Nanobody side chains at a nucleoside deaminase surface

A tyrosine set in a helix is the most distinctive residue of this site on a nucleoside deaminase from Chloroflexota. The site also includes a phenylalanine, a glycine-containing loop and several acidic side chains. All structures and binding effects here are model predictions, not experimental findings.

Target sequence: MTVEHDRFMRLALDEARLAEREGNAPVGCVIVRDGQVIARGHNLVYTTFDVTAHGETVALRNAGKAVGTVEFPGATLYTTFEPCSMCLSAMILARIGTLVLGGKNRPGGGRYSVESFMELNGWKSRLTVVSGVLQEQGETIFND

Starting nanobody: EVQLVESGGGLVQAGGSLRLSCVASGITRRIFVMAWYRQPPGNERDWVATINVKQTRYADSVKGRFTVSRDNAKNTLYLQMNSLEPEDTATYYCWDVRRRIWGQGTLVTVSS

Predicted structure:
């Protein structure tokens, strides 16, 4: 379980490095269903000037194109850093079953934590959250 | 910590040119997305230009006259300003878009 999560998070970290080389925020994401990567994405905000082009939303868009659906029941979304409320809402709309995240926001940063946002909206039963997967690597690339 | 320091400002006659520099000091892997802003006397800061790894965009008021470039080895952002007009008089600031850090500014005065 942890070994498989580490494997897919390493792929998400590869995406984060691509975002960094492109001059975007270093956040990468992969979407997995039935043990297979169905989509990848990374932050494109600063190369497209699109405030909504976060790694998670880009990966979801790519999954839609690849699969031909707008919902992905049973899929796991791996992201290298704690997602914002926009990306969490997109995961809920897309019926992602599990979120696996690496790095975490610093306390008091002006953003809800994933846990707080899920609680606030009554969505805790809609999305399983696994944190701490390659956490140091996700935080290092994001904060450097 | 990362700090931005602008230089190259001064007094120039209309029609002239200046080149501004913005040096990032501190330990950083690289400069990603940077912008130039300017604040005319008694006014708010106005966007001038933005550069990322693929492209540069300019405000309509400076397009064709100003060029942004950078030297990643020196962590330096440049603003080449040609065909200067009195309306270009302002304090010019560089801005690290991702880190949300302003430089201290450099004053450009364009006389008639």
């Amino acid at each position: 379980m942890t070994v498989e999560h580490d494997r897919f998070m390493r792929l998400a970290l590869d995406e984060a490095r691509l975002a960094e080389r492109e001059g975007n925020a270093p956040v990468g994401c992969v979407i997995v269903r039935d043990g297979q990567v169905i989509a990848r994405g990374h932050n494109l905000v600063y190369t497209t000037f699109d405030v909504t082009a976060h790694g998670e939303t880009v990966a979801l868009r790519n999954a839609g194109k690849a699969v031909g659906t707008v919902e992905f029941p049973g899929a796991t979304l791996y992201t290298t850093f704690e997602p914002c409320s926009m990306c969490l809402s997109a995961m809920i709309l897309a019926r992602i079953g599990t979120l696996v995240l690496g790095g975490k926001n610093r306390p008091g940063g002006g953003r809800y934590s994933v846990e707080s946002f899920m609680e606030l909206n009554g969505w805790k039963s809609r999305l399983t959250v696994v944190s701490g997967v390659l956490q140091e690597q996700g935080e290092t690339i994001f904060n450097d | 910590e990362v700090q931005l320091v602008e230089s190259g400002g001064g007094l120039v006659q209309a029609g002239g040119s200046l080149r501004l520099s913005c040096v990032a000091s501190g330990i950083t892997r690289r400069i990603f997305v940077m912008a130039w802003y300017r604040q005319p006397p008694g006014n708010e800061r106005d966007w001038v230009a933005t550069i990322n790894v693929k492209q540069t965009r300019y405000a309509d008021s400076v397009k064709g006259r100003f060029t942004v470039s950078r030297d990643n080895a020196k962590n330096t952002l440049y603003l080449q300003m040609n065909s200067l007009e009195p309306e270009d008089t302002a304090t010019y600031y560089c801005w690290d878009v991702r880190r949300r850090i302003w430089g201290q500014g450099t004053l450009v005065t364009v006389s008639s």

Numbering runs sequentially along each chain, not by an antibody scheme. Initially, the binder's CDR1 lies mainly against target Glu20, Gly23 and Tyr46, CDR2 reaches target Phe49, and CDR3 meets target Tyr46, Pro26 and Phe142. Each candidate carries one or more binder swaps and is compared with the parent sequence, the best design up to that point.

1. Following Val33→Ile, the complex is predicted to be about equally stable. Valine at this CDR1 position rests against target Tyr46, and isoleucine offers similar branched, nonpolar chemistry with an extra carbon. The candidate has no reliable pose, so its contacts are uncertain. The parent sequence stays.

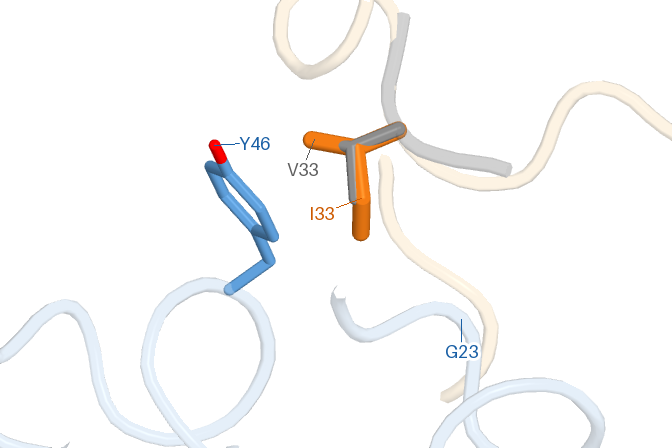
Val33→Ile near target Gly23 and Tyr46, with the old side chain gray, the new one orange and target residues blue. Only one of the repeated predictions is pictured each time, with dashes for its possible hydrogen bonds; some don't hold up in repeat predictions, and the text doesn't count them.

2. With Phe32→Tyr + Val33→Ile in CDR1, predicted affinity increases. Tyr32 keeps phenylalanine's packing against target Glu20 and Gly23 and adds a hydrogen bond to Glu20, while Ile33 still meets target Tyr46. Elsewhere, binder Arg99 gains a salt bridge to target Asp144, and binder Val53 leaves target Glu22. Since isoleucine alone makes little difference, the new hydroxyl is a plausible cause, though tyrosine is not tested alone. Both swaps are carried forward.

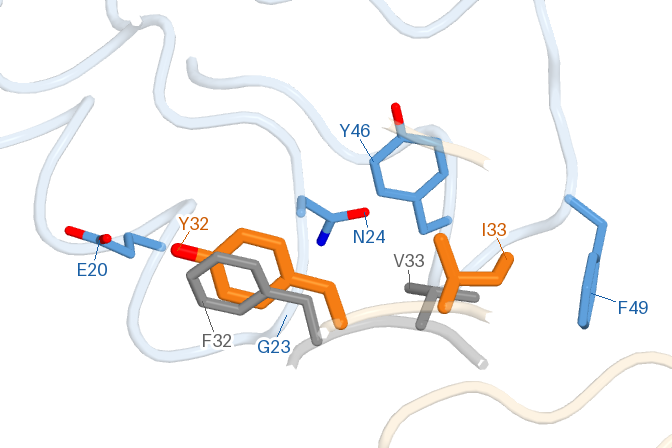
Phe32→Tyr + Val33→Ile with target Glu20, Gly23, Asn24, Tyr46 and Phe49.

3. According to the prediction, the Arg30→His candidate binds much like the parent sequence. This CDR1 arginine only grazes target Glu20 and Arg21, and histidine makes no lasting contact. There seems to be little to lose here, and the swap is not kept.

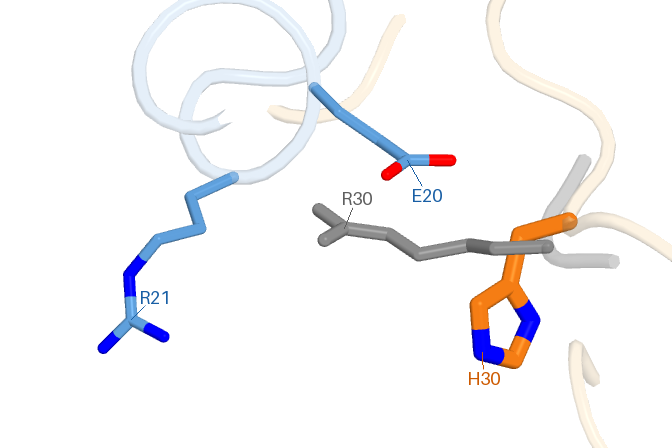
Arg30→His beside target Glu20 and Arg21.

4. Relative to the parent sequence, Val53→Pro gives a poorer predicted binder. Valine in CDR2 lies against target Gly23, where the lack of a side chain allows a close approach. Proline removes a backbone NH and may distort the binder's loop, but no dependable pose emerges to confirm this. Valine stays.

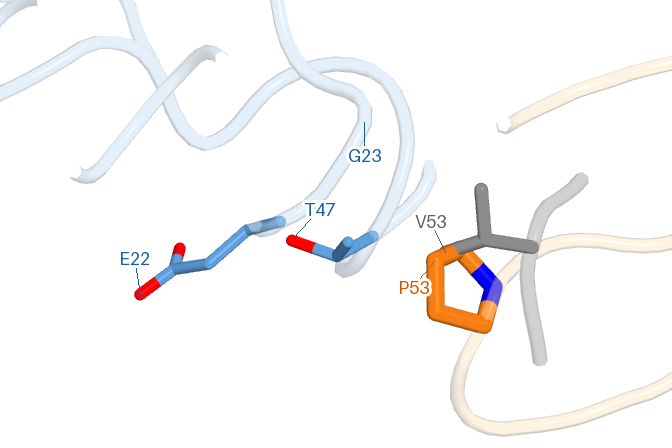
Val53→Pro near target Glu22, Gly23 and Thr47.

5. Arg57→Lys + Arg98→His, in CDR2 and CDR3 respectively, strengthens predicted binding. Lys57 rests on target Phe49 as arginine does. Arg98 packs against target Tyr46 and hydrogen-bonds to the backbone of target Phe142; His98 instead hydrogen-bonds to Tyr46 and packs against both it and target Ala25. Binder Lys54 also picks up target Thr47. A compact polar ring may suit the space beside Tyr46, although the gain cannot be assigned to either swap. Both enter the parent sequence.

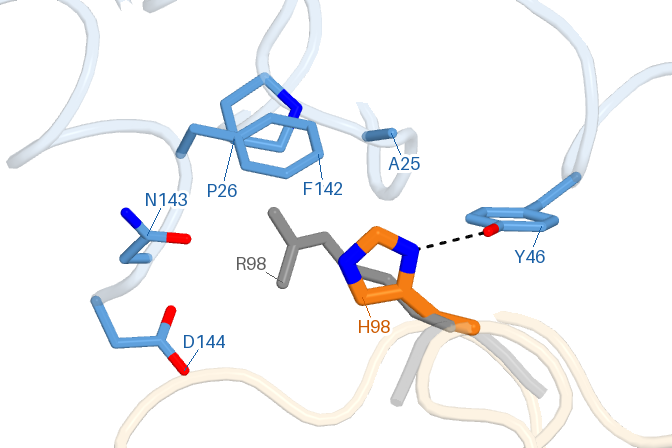
Arg98→His among target Ala25, Pro26, Tyr46, Phe142, Asn143 and Asp144.

6. Against the parent sequence, Arg29→Gln + Thr50→Pro loses heavily on predicted affinity. Arg29 in CDR1 just brushes target Asp144, and Thr50 in CDR2 sits against target Phe49. The candidate cannot be placed with confidence. Losing a positive charge near an acidic patch could matter, as could putting proline into a binder strand. Neither swap is kept.

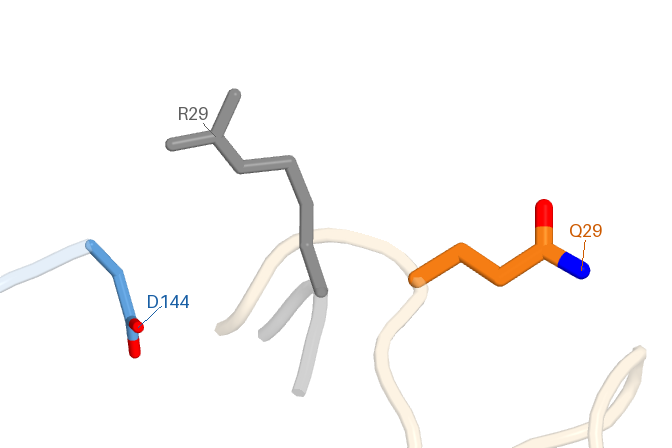
Arg29→Gln near target Asp144, with the candidate laid onto the earlier design's pose.

7. Following Tyr32→Trp + Lys57→Gln, the modelled complex is far less stable. In the parent sequence, Tyr32 fits against target Gly23, Asn24, Pro26 and Tyr46, while Lys57 lies on target Phe49. Tryptophan may be too bulky for that space, and glutamine removes a cation from beside an aromatic ring. With paired swaps and no trustworthy pose, the cause stays open. Both are dropped.

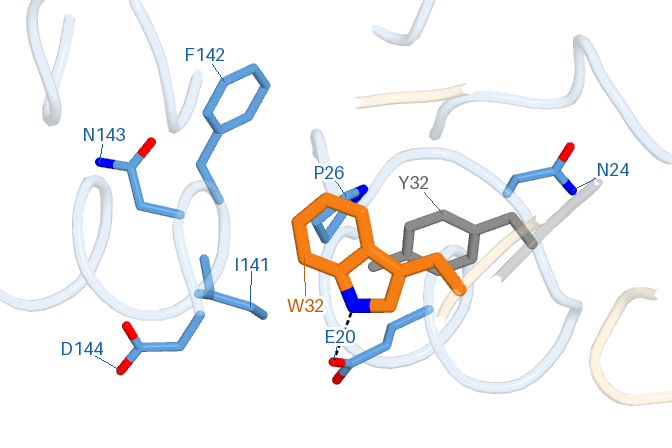
Tyr32→Trp with target Glu20, Asn24, Pro26 and Ile141 through Asp144.

8. With Arg30→Pro, predicted affinity rises sharply. In the current parent sequence, this CDR1 arginine forms a salt bridge with target Glu20, whereas proline simply packs against it. New contacts appear nearby: the backbone of binder Thr28 hydrogen-bonds to target Asp144, binder Arg29 hydrogen-bonds to the backbone of target Ile141, and binder framework residue Val2 meets Asp144. Proline probably holds CDR1 in a shape that presents these groups, which would outweigh the lost salt bridge and explain why histidine brings no such benefit. The swap is carried forward.

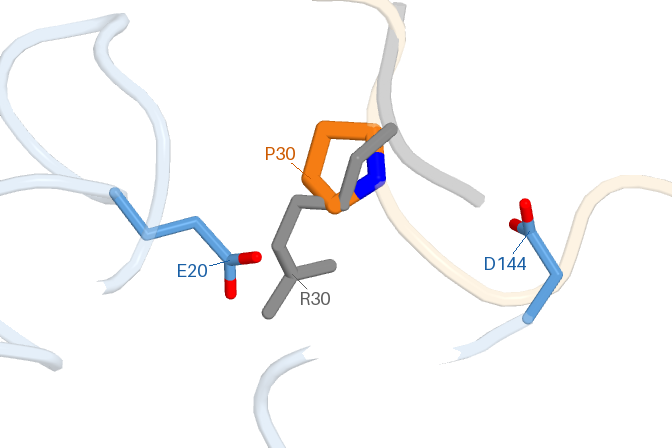
Arg30→Pro with target Glu20 and Asp144.

9. According to the prediction, the Thr50→Tyr candidate binds far worse than the parent sequence. Threonine touches target Phe49, as do binder Gln55 and Lys57. A tyrosine could in principle stack on that ring, but no convincing pose results, suggesting that there is little room for it. Threonine stays.

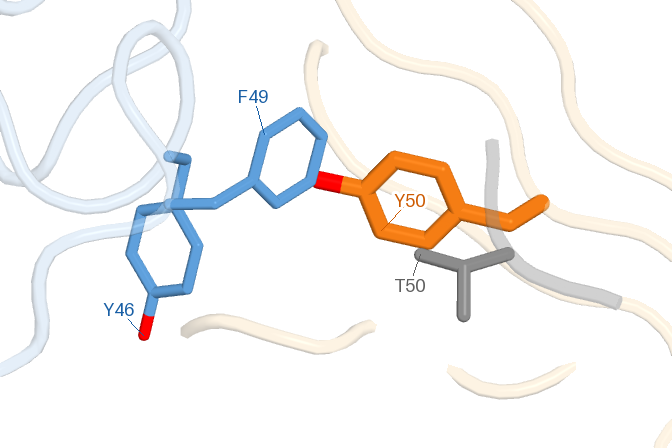
Thr50→Tyr beside target Tyr46 and Phe49.

10. Relative to the parent sequence, Gln55→Lys + Lys57→Leu makes a much poorer predicted binder. Both original CDR2 side chains lie against target Phe49, and the candidate has no reliable placement. Moving the positive charge and adding a branched hydrocarbon may spoil the fit around the ring, although the two effects cannot be separated. Neither is retained.

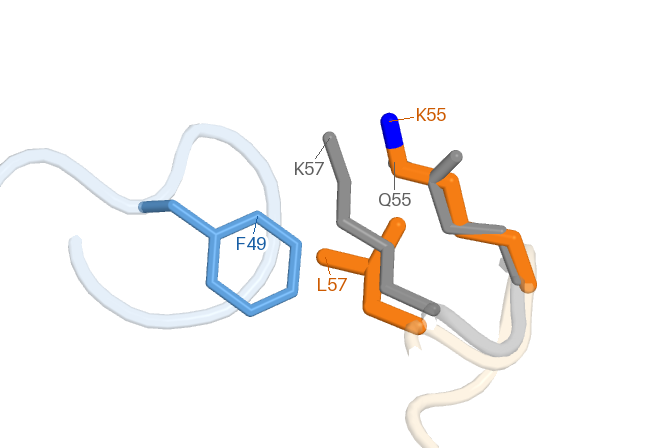
Gln55→Lys + Lys57→Leu around target Phe49.

11. Val53→Ala + Lys57→Thr, both in CDR2, greatly weakens predicted binding. The swaps shorten the side chains that cover target Gly23 and Phe49, respectively. Lost packing at either spot is a reasonable explanation, but the pose is too uncertain to show it. The parent sequence stands.

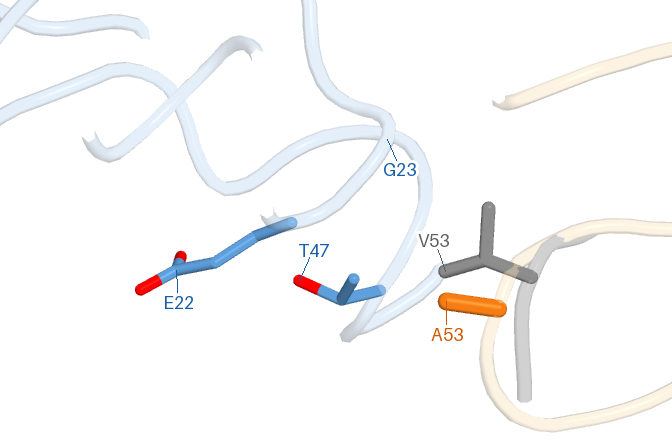
Val53→Ala near target Glu22, Gly23 and Thr47.

12. Against the parent sequence, His98→Leu loses by a wide margin on predicted affinity. This CDR3 histidine nestles against target Ala25, Tyr46 and Phe142 and hydrogen-bonds to Tyr46. Leucine is similar in size but is neither flat nor able to hydrogen-bond through its side chain, and it yields no credible pose. Nonpolar bulk alone appears insufficient here, so histidine stays.

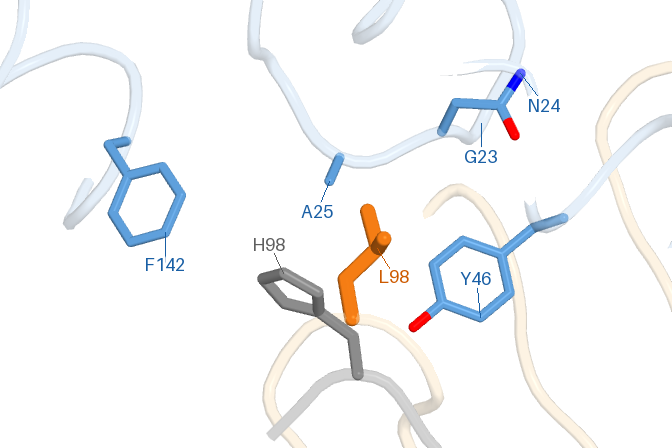
His98→Leu among target Gly23, Asn24, Ala25, Tyr46 and Phe142.

13. Following Gly26→Leu + Pro30→Thr in CDR1, the complex is predicted to be far less stable. Binder Gly26 skims target Asp144, but leucine finds no steady partner, and Thr30 only grazes target Glu20 where proline packs against it. The contacts from binder Val2 and the Thr28 backbone to Asp144 disappear, along with binder Arg29's hydrogen bond to target Ile141. These are the contacts that arrive with proline, which supports a role in loop shape, though replacing glycine may also contribute. Both swaps are dropped.

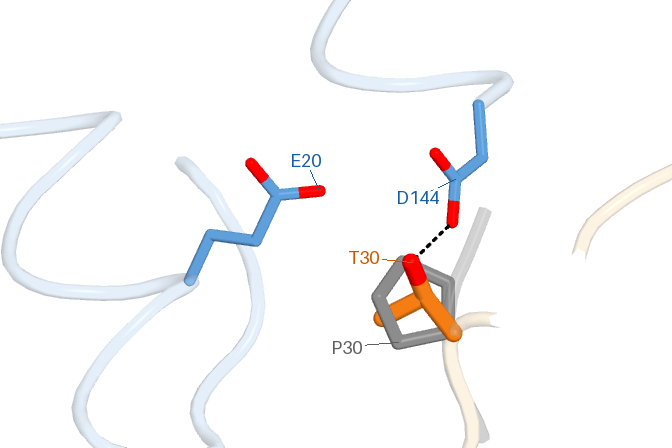
Pro30→Thr with target Glu20 and Asp144.

14. With Thr28→Gly + Tyr32→Ile in CDR1, predicted affinity falls steeply. Thr28 packs and hydrogen-bonds at target Asp144. Tyr32 hydrogen-bonds to target Glu20 and spans target Gly23 through Pro26 as well as Tyr46. Glycine could loosen the loop, and isoleucine lacks both ring and hydroxyl, but without a dependable pose either explanation is tentative. Neither swap is kept.

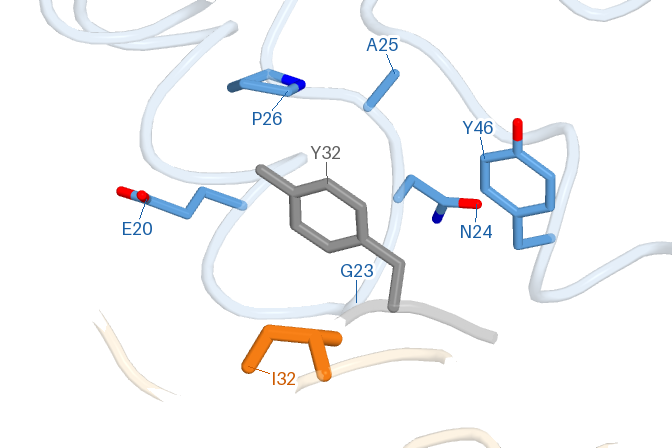
Tyr32→Ile with target Glu20, Gly23 through Pro26, and Tyr46.

15. According to the prediction, the Val97→Ile + His98→Arg candidate binds much worse than the parent sequence. In CDR3, Ile97 packs against target Tyr46, which valine hardly reaches, but Arg98 trades histidine's packing and hydrogen bond for contact with target Pro26. Binder Val2 and Thr28 lose target Asp144, despite a new salt bridge to it from binder Arg29 and a contact between binder Tyr32 and target Arg21. The binder appears to shift, and either swap could be responsible. The parent sequence is unchanged.

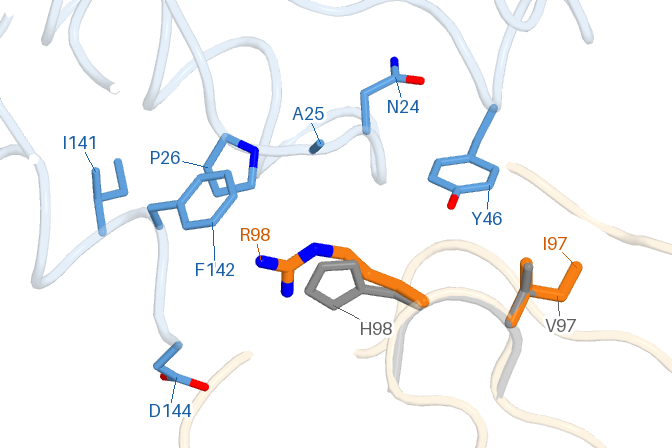
Val97→Ile + His98→Arg near target Ala25, Pro26, Tyr46, Phe142 and Asp144, with the old binder laid onto the new pose.

16. Relative to the parent sequence, Val97→Tyr produces a far poorer predicted binder. The larger CDR3 side chain touches target Tyr46 just as faintly as valine. Meanwhile, binder Val2 and the Thr28 backbone lose target Asp144, and binder Arg29 loses target Asn143. The added bulk may disturb the neighboring CDR1 while gaining nothing itself. Valine stays.

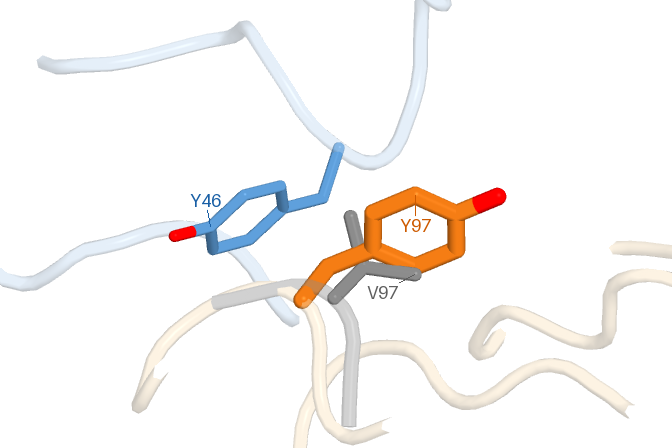
Val97→Tyr beside target Tyr46.

The best design overall is candidate 8, carrying Arg30→Pro + Phe32→Tyr + Val33→Ile + Arg57→Lys + Arg98→His. It is predicted to bind far better than the starting nanobody, and its interface is modelled with confidence.

Final nanobody: EVQLVESGGGLVQAGGSLRLSCVASGITRPIYIMAWYRQPPGNERDWVATINVKQTKYADSVKGRFTVSRDNAKNTLYLQMNSLEPEDTATYYCWDVHRRIWGQGTLVTVSS

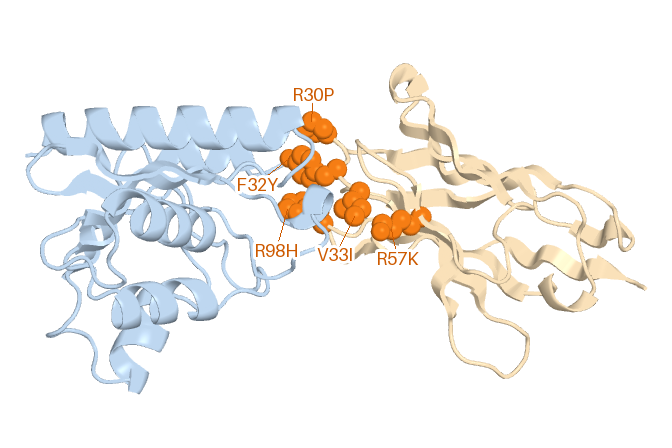
The final complex, with the target pale blue, the binder pale orange and side chains that differ from the start shown as orange spheres.

The predictions favor a binder that surrounds target Tyr46 with well-fitted side chains: histidine at 98 for a ring and a hydrogen bond, isoleucine or valine at 33, and Asn52 bonding to the target backbone. Tyrosine at binder position 32 links this patch to target Glu20 and the adjoining loop. Proline at 30 gives the clearest single gain, apparently by positioning binder Thr28 and Arg29 against target Ile141 through Asp144. Binder Arg29 and Arg99 supply positive charge for target Glu20 and Asp144, respectively.

At target Phe49, the models favor a small threonine at binder position 50, with Gln55 and a long cationic side chain at 57, although the evidence for those last two comes only from paired swaps. Binder Val53 suits target Gly23. The predictions argue against tyrosine at 50 or 97, proline at 53 and leucine at 98, and more tentatively against replacing Tyr32 or accepting any swap that pulls CDR1 away from target Asp144.